# Mutational analysis of a minibinder against a DUF6306 domain-containing protein

The binder covered a surface near the N-terminus of a DUF6306 domain-containing protein from Bacillales, comprising an aromatic loop, an exposed strand and a short helix. Structures and outcomes were computed, so every effect on binding is a plausible estimate rather than a measurement.

Target sequence: MRDLIGTCIRCQKDIYCTDGFFNGITLESGNNLCLVCKDQDPFVEILNRLLEAEKSGVAVLDDLLKTYPSSGLEDSFVQVKEDESWSCQGLIHSIQREGGTVSKEIGDFIEKVRALPSLKEKLALLNKGQAWVARKIDEAISYGMDTRTRTFLLEMKKRHEQNIDKMEQHI

Starting binder, 80 residues: RRKYYFIFAFRFRKGGRVRLLRIPISVDNKDMSPRDERRYLMFRVRKRLRRFRDILSDEESRDILRRFRKFLRRVRFLDR

Initially, the binder's first strand formed backbone hydrogen bonds from Tyr5, Ile7 and Ala9 to target Thr26, Phe22 and Gly20, respectively. Its second helix lay against target Phe21, and its tail reached target Leu35, Lys38 and Asp39. Each trial mutated the working design, meaning the best so far, and was compared with it. Below, mutated residues belong to the binder and their contact partners to the target.

Trial 1. Lys3→Tyr and Lys30→Gln altered loop residues that had rested against Glu28 and grazed Thr101, respectively. In short, binding was predicted to be worse, and the starting design was kept. No reliable bound arrangement emerged. Losing positive charge near an acidic residue may have mattered, although neither mutation was tested alone.

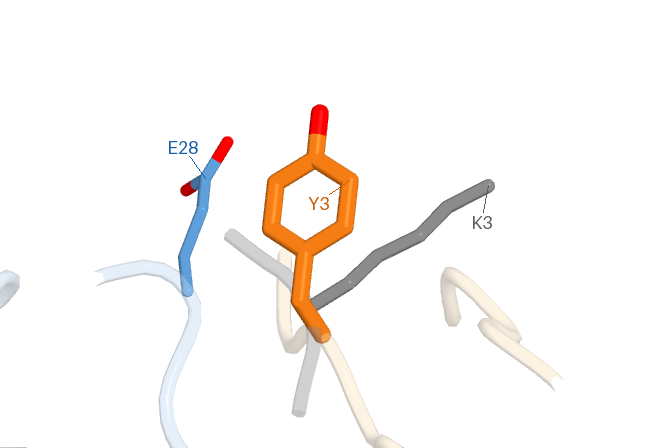
Lys3→Tyr beside target Glu28, with the old side chain in gray, the new one in orange and target residues in blue. Throughout, dashed lines are the polar contacts of just the one model drawn; a bond that most other predictions lack is treated as absent in the text.

Trial 2. Tyr4→Phe, Phe8→Tyr and Phe12→Tyr were made in the first strand. Tyr4 had packed against Ile25, Leu27 and Lys38, Phe8 had covered Gly20 and Phe21, and Phe12 had no stable partner. The bottom line was much improved predicted binding, and this became the working design. All three positions kept their contact patterns, while binder Arg67 gained contact with Phe21. Removing a hydroxyl at position 4 plausibly suited its largely nonpolar surroundings, but the contacts did not explain so large a gain.

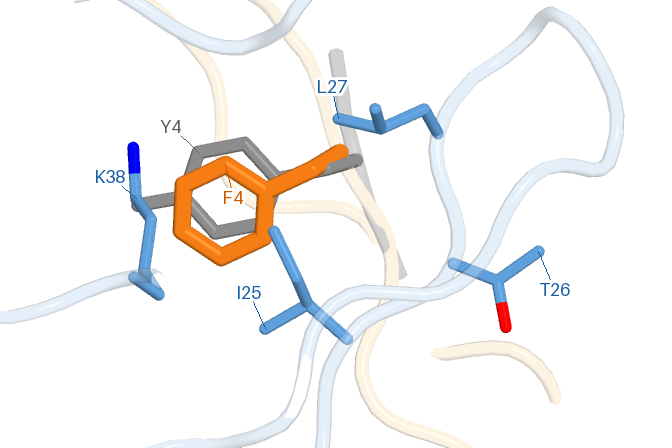
Tyr4→Phe with target Ile25, Thr26, Leu27 and Lys38.

Trial 3. Ile7→Gly and Ala9→Met changed residues paired through their backbones with Phe22 and Gly20; Ile7 also leaned on the Phe22 side chain. With these mutations, binding was expected to be far poorer, and they were discarded. The backbone bonds survived and Met9 reached Ile5 and Cys17, but position 7 lost its packing and binder Val75 left Leu35. Glycine, flexible and lacking a side chain, may have loosened the strand.

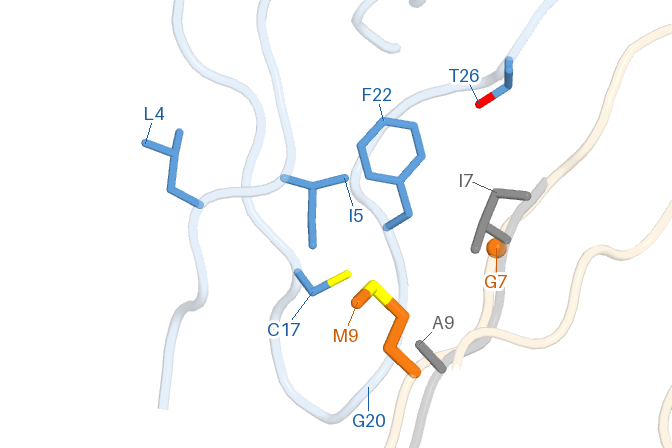
Ile7→Gly and Ala9→Met near target Ile5, Cys17, Gly20 and Phe22.

Trial 4. Lys3→Gln, Ile7→Thr and Phe77→Met replaced the residues contacting Glu28, Phe22 and the patch of Ile25, Leu35, Lys38 and Asp39, respectively. The changes seemed to hurt predicted binding greatly and were dropped. The binder could not be placed with confidence. A more polar residue at 7 and the loss of a flat ring at 77 could each have weakened hydrophobic packing.

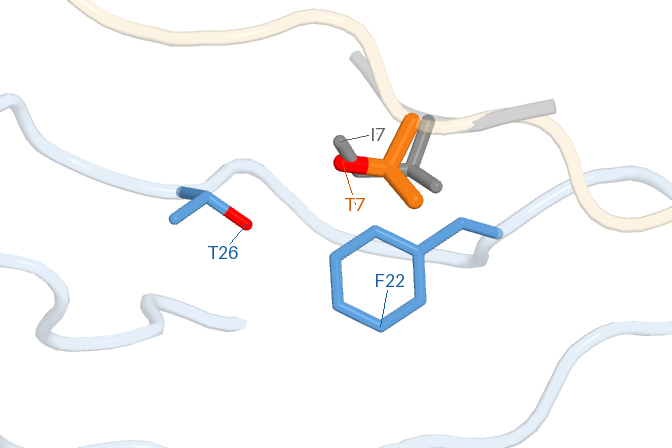
Ile7→Thr with target Phe22 and Thr26.

Trial 5. Arg11→Met and Arg22→Phe removed two strand arginines. Arg11, initially salt-bridged to Asp3, had no steady partner in the working design, and Arg22 only brushed Asp3. Put briefly, much worse binding was predicted, and neither was retained. The modelled complex was uncertain. Such sparse contacts explained little, although longer-range attraction to the acidic target may have declined.

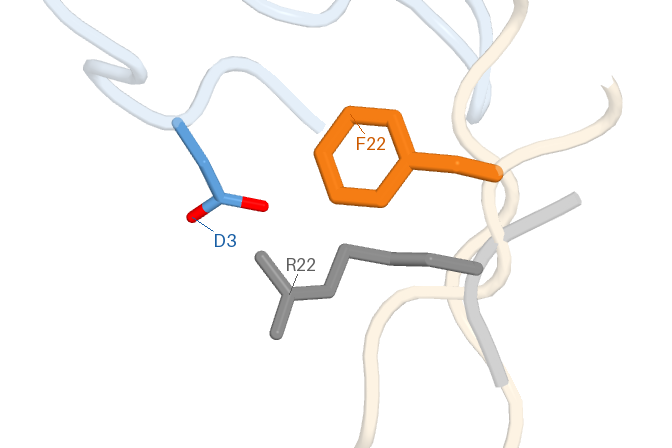
Arg22→Phe beside target Asp3.

Trial 6. Tyr8→Ile, Arg11→Leu and Phe77→Met were combined. Tyr8 had covered Gly20 and Phe21, Arg11 had lacked a lasting contact, and Phe77 had lain against the helical patch around Leu35. The net result was far poorer predicted binding, leaving the working design unchanged. No dependable pose was found. Removing aromatic rings from separate parts of the interface was a plausible cause, since a ring can lie closely over the exposed backbone of a glycine.

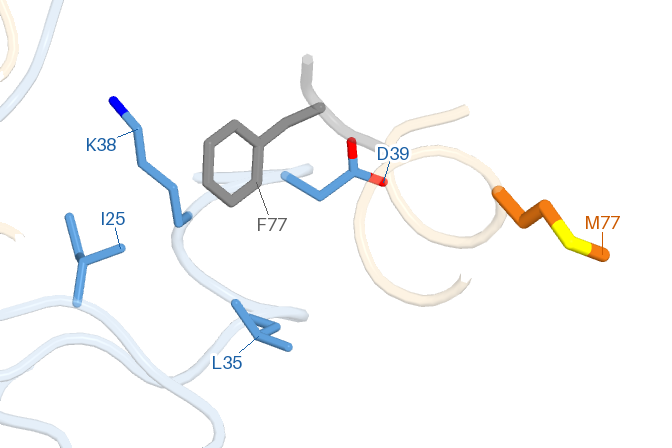
Phe77→Met, overlaid on the earlier pose, with target Ile25, Leu35, Lys38 and Asp39.

Trial 7. Arg1→Gln and Arg76→His affected loops near the binder's ends, where Arg1 had no persistent partner and Arg76 just reached Asp39. If both were made, binding was predicted to be much weaker, so they were set aside. The binder's position became uncertain. Positive charge was again reduced, but the original contacts did not account for the result.

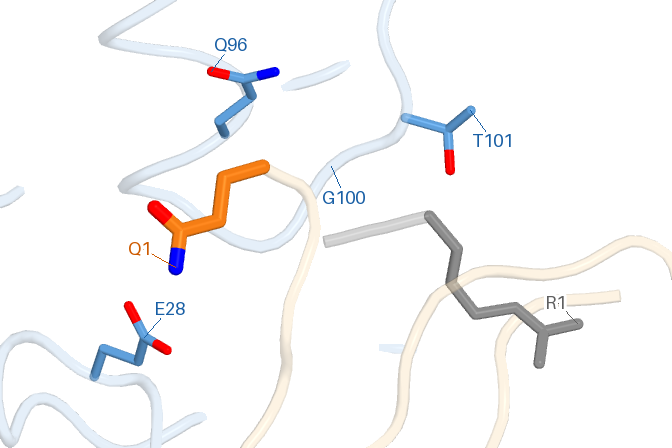
Arg1→Gln, overlaid on the earlier pose, near target Glu28, Gln96, Gly100 and Thr101.

Trial 8. Arg2→Glu and Arg74→Met replaced a loop residue that skimmed Gly99 and Gly100 and a helix residue hydrogen-bonded to Asn23. The changes seemed to do essentially nothing to predicted binding and were not adopted. Glu2 settled against Gly100, Met74 had no regular partner, and binder Tyr5 gained a hydrogen bond to Glu28. Gains may have offset losses, and overall positive charge was evidently not a sufficient explanation for earlier results.

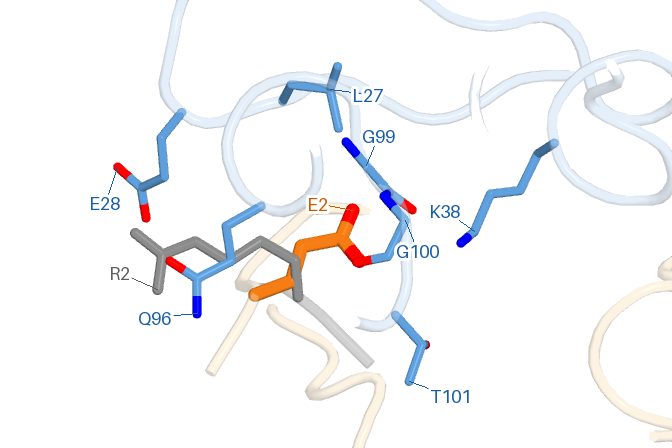
Arg2→Glu near target Glu28, Gly99, Gly100 and Thr101.

Trial 9. Ile7→Trp, Arg67→Ile and Arg80→His were introduced together. Ile7 had contacted Phe22, Arg67 had lain against Asp19 and Phe21, and Arg80 had formed a salt bridge and a hydrogen bond with Asp39. In summary, far worse binding was predicted, and the set was rejected. No convincing complex formed in the model. Tryptophan may have crowded the paired strands, while the other mutations removed positive charges beside aspartates.

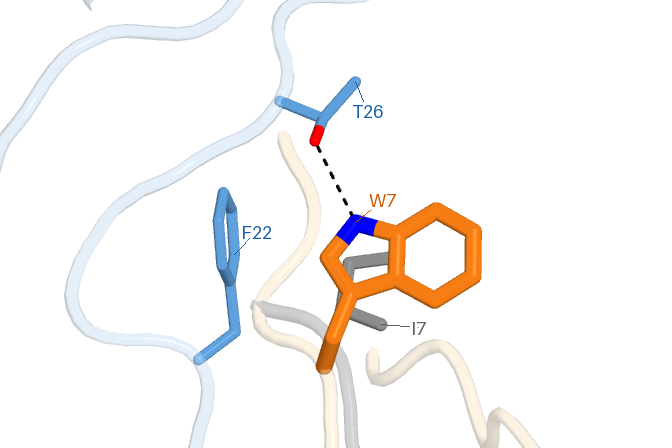
Ile7→Trp with target Phe22 and Thr26.

Trial 10. Ile7→Gly, Arg22→Tyr and Arg74→Thr altered the packing on Phe22, a marginal contact with Asp3 and the hydrogen bond to Asn23, respectively. The overall result was much poorer predicted binding, and the working design stood. Gly7 kept only its backbone bond, Tyr22 lightly touched Ile5, Phe22 and Thr26, and Thr74 had no stable partner. Binder Arg11 gained Met1, but binder Val75 and Arg80 lost their holds on Leu35 and Asp39. The resemblance to trial 3 suggested glycine as a shared cause.

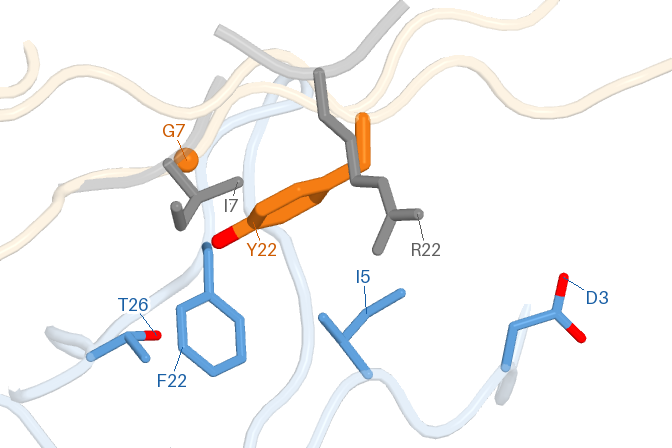
Ile7→Gly and Arg22→Tyr with target Asp3, Ile5, Phe22 and Thr26.

Trial 11. Phe68→Val and Phe71→Trp changed second-helix residues that both rested on Phe21, with Phe71 also reaching Leu35. With this pair, binding was expected to be far weaker, and it was not kept. The prediction gave no trustworthy placement. Shrinking one side chain while enlarging its neighbor probably spoiled the fit around the Phe21 ring.

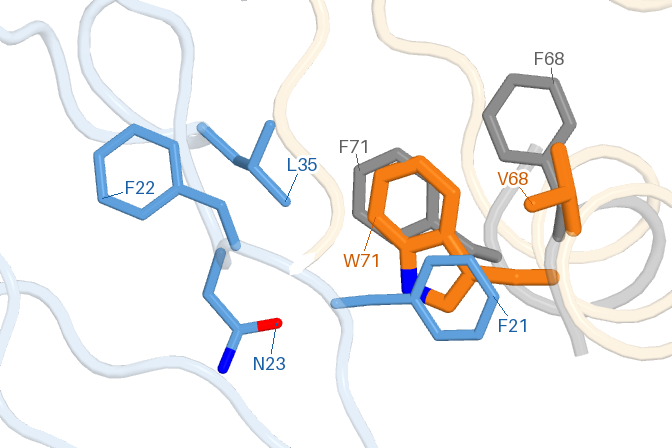
Phe68→Val and Phe71→Trp with target Phe21, Phe22, Asn23 and Leu35.

Trial 12. Arg2→Asn, Asn29→Glu and Arg76→Pro were all loop mutations. Arg2 had grazed Gly99 and Gly100, Asn29 had no steady partner, and Arg76 had brushed Asp39. The changes seemed to help predicted binding, and all entered the working design. Asn2 packed against Gly100 and hydrogen-bonded to its backbone, Asn2 and Glu29 both bonded to Thr101, and Pro76 lay against Leu35 and Asp39. Binder Arg80 lost its hydrogen bond to the Asp39 backbone. The polar groups plausibly suited the exposed target loop, while proline may have stiffened the tail.

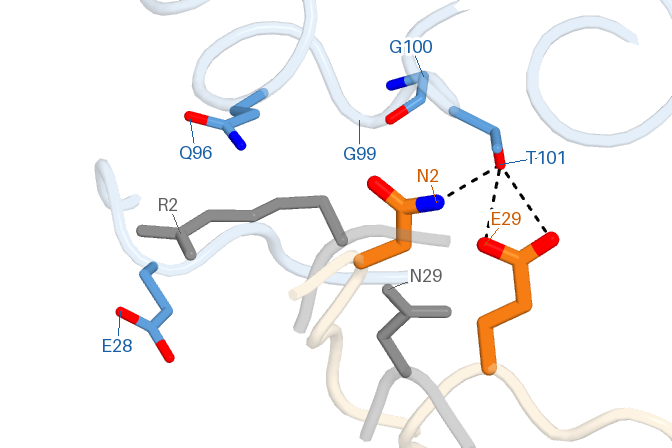
Arg2→Asn and Asn29→Glu near target Gly99, Gly100 and Thr101.

Trial 13. Tyr5→Ala and Pro76→Val replaced a strand residue that paired with and packed against Thr26, and the proline beside Leu35 and Asp39. The short version was much worse predicted binding, so both were abandoned. The bound pose was unresolved. Alanine could still supply backbone bonds, so lost side-chain coverage or a more mobile tail seemed likelier causes.

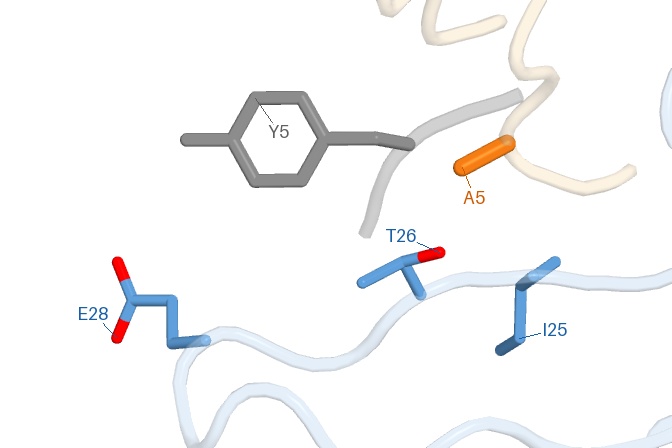
Tyr5→Ala with target Ile25, Thr26 and Glu28.

Trial 14. Glu29→Arg and Val75→Phe changed loop residues that had hydrogen-bonded to Thr101 and packed against Leu35, respectively. The bottom line was far poorer predicted binding, and neither was carried forward. No secure docking position emerged. Arginine could not accept a hydrogen bond through its side chain as glutamate could, and phenylalanine may have been too bulky beside Leu35.

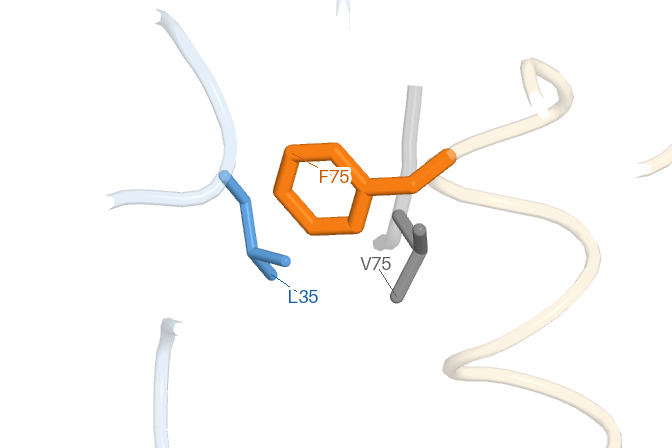
Val75→Phe beside target Leu35.

Trial 15. Lys3→Leu and Ala9→Val replaced the neighbor of Glu28 and a strand residue that touched Leu4 while pairing with Gly20. If both were made, binding was predicted to be comparable, and the working design was retained. Leu3 still met Glu28, and Val9 kept the backbone bond but lost Leu4. Binder Ile7 regained packing on Phe22, which had lapsed in the working design. Position 3 thus appeared not to require a charge, weakening the explanation offered in trial 1.

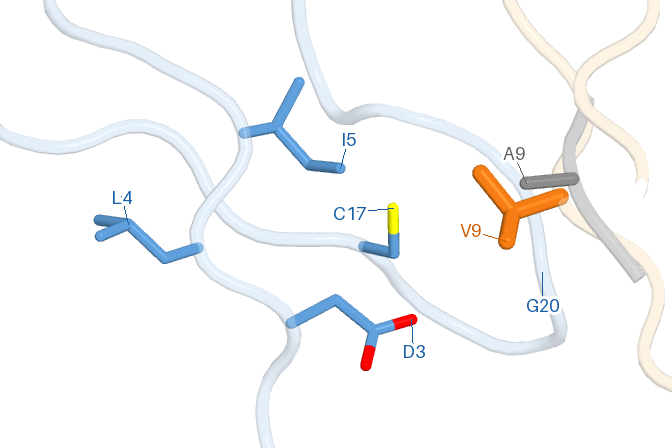
Ala9→Val near target Leu4, Ile5, Cys17 and Gly20.

Trial 16. Phe6→Tyr, Tyr8→Ser and Arg74→His were combined. Phe6 had packed against Ile25, Tyr8 against Gly20 and Phe21, and Arg74 against Thr18 while bonding to Asn23. The changes seemed to hurt predicted binding severely and were discarded. Tyr6 only skimmed Gly24 and Thr26, Ser8 scarcely reached Gly20 and Phe21, His74 had no lasting partner, and binder Asn2 lost its bond to Thr101. Reduced nonpolar packing along the strand was the likely reason.

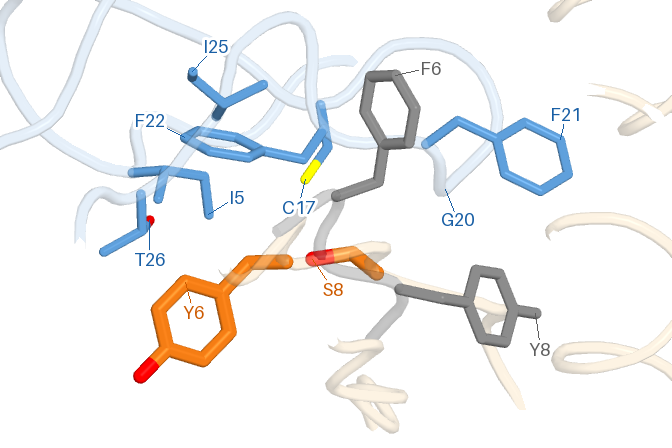
Phe6→Tyr and Tyr8→Ser near target Gly20, Phe21, Ile25 and Thr26.

Trial 17. Asn2→Arg and Arg74→Thr replaced residues contacting Gly100 and Thr101, and Thr18 and Asn23, respectively. In short, far worse binding was predicted, and the working design remained. The model could not settle the binder's placement. Earlier designs had accommodated Arg2, and Met74 had been tolerated in trial 8, so the lost bonds were an incomplete explanation. Threonine, which is branched near the backbone, may also have disturbed the helix.

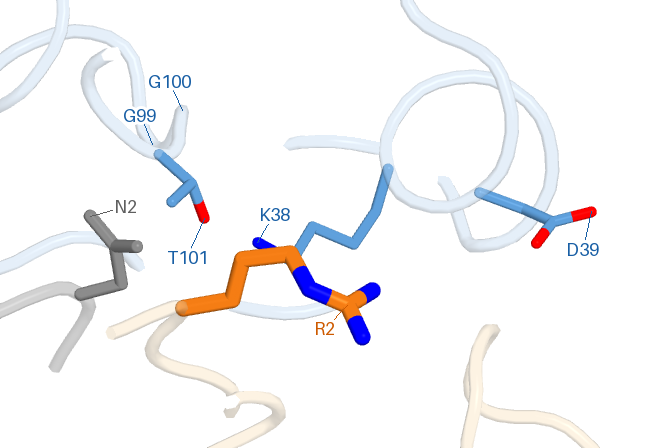
Asn2→Arg, overlaid on the earlier pose, near target Gly99, Gly100 and Thr101.

Trial 18. Arg22→Tyr and Val45→Leu changed a second-strand residue now resting on Leu4 and a first-helix residue with no stable target contact. The net result was improved predicted binding, and this became the working design. Tyr22 kept the Leu4 contact and Leu45 reached Phe21, although binder Arg67 no longer packed there and binder Asn2 lost its bond to Thr101. The longer leucine plausibly improved the enclosure of Phe21, but its contribution was not isolated. Tyr22 now looked less likely to have caused the decline in trial 10.

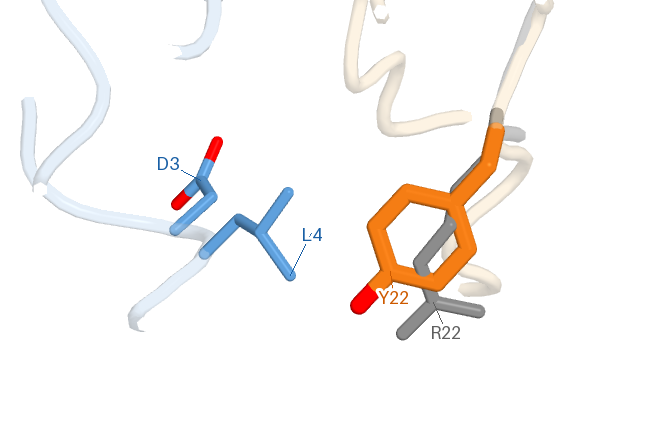
Arg22→Tyr with target Asp3 and Leu4.

The design from trial 18 was the best overall, with a confidently modelled interface and far better predicted binding than the start. It carried Arg2→Asn, Tyr4→Phe, Phe8→Tyr, Phe12→Tyr, Arg22→Tyr, Asn29→Glu, Val45→Leu and Arg76→Pro.

Final binder: RNKFYFIYAFRYRKGGRVRLLYIPISVDEKDMSPRDERRYLMFRLRKRLRRFRDILSDEESRDILRRFRKFLRRVPFLDR

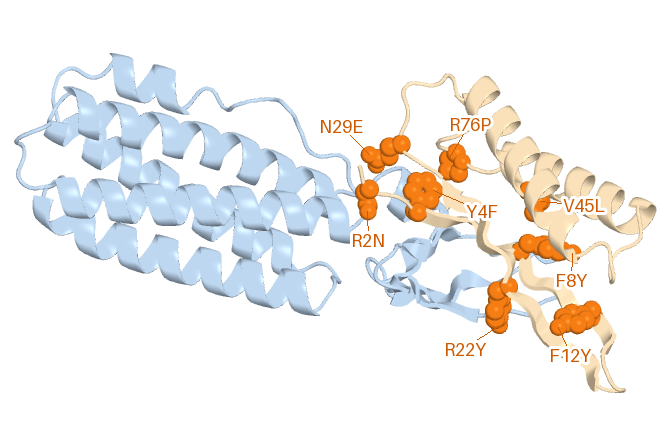
The final complex, with the target in pale blue, the binder in pale orange and side chains that differ from the start as orange spheres.

The predictions favored a binder strand paired through positions 5, 7 and 9 with target Thr26, Phe22 and Gly20. Its preferred side chains were aromatic at 4, 5, 6 and 8, isoleucine at 7 and small at 9. Target Phe21 was best surrounded by binder Tyr8, Leu45, Phe68 and Phe71, and target Leu35 by compact binder Val75 and Pro76 with aromatic Phe77. At the edges, binder Tyr22 met target Leu4, binder Glu29 hydrogen-bonded to target Thr101, and binder Arg67 lay against target Asp19.

Because mutations were always grouped, these preferences remained inferences. The predictions disfavored sets that replaced binder Ile7, removed interface rings, or put bulkier residues at binder positions 71 and 75. Extra positive charge was not consistently favored, whereas close nonpolar packing around an intact strand pairing marked all the better designs.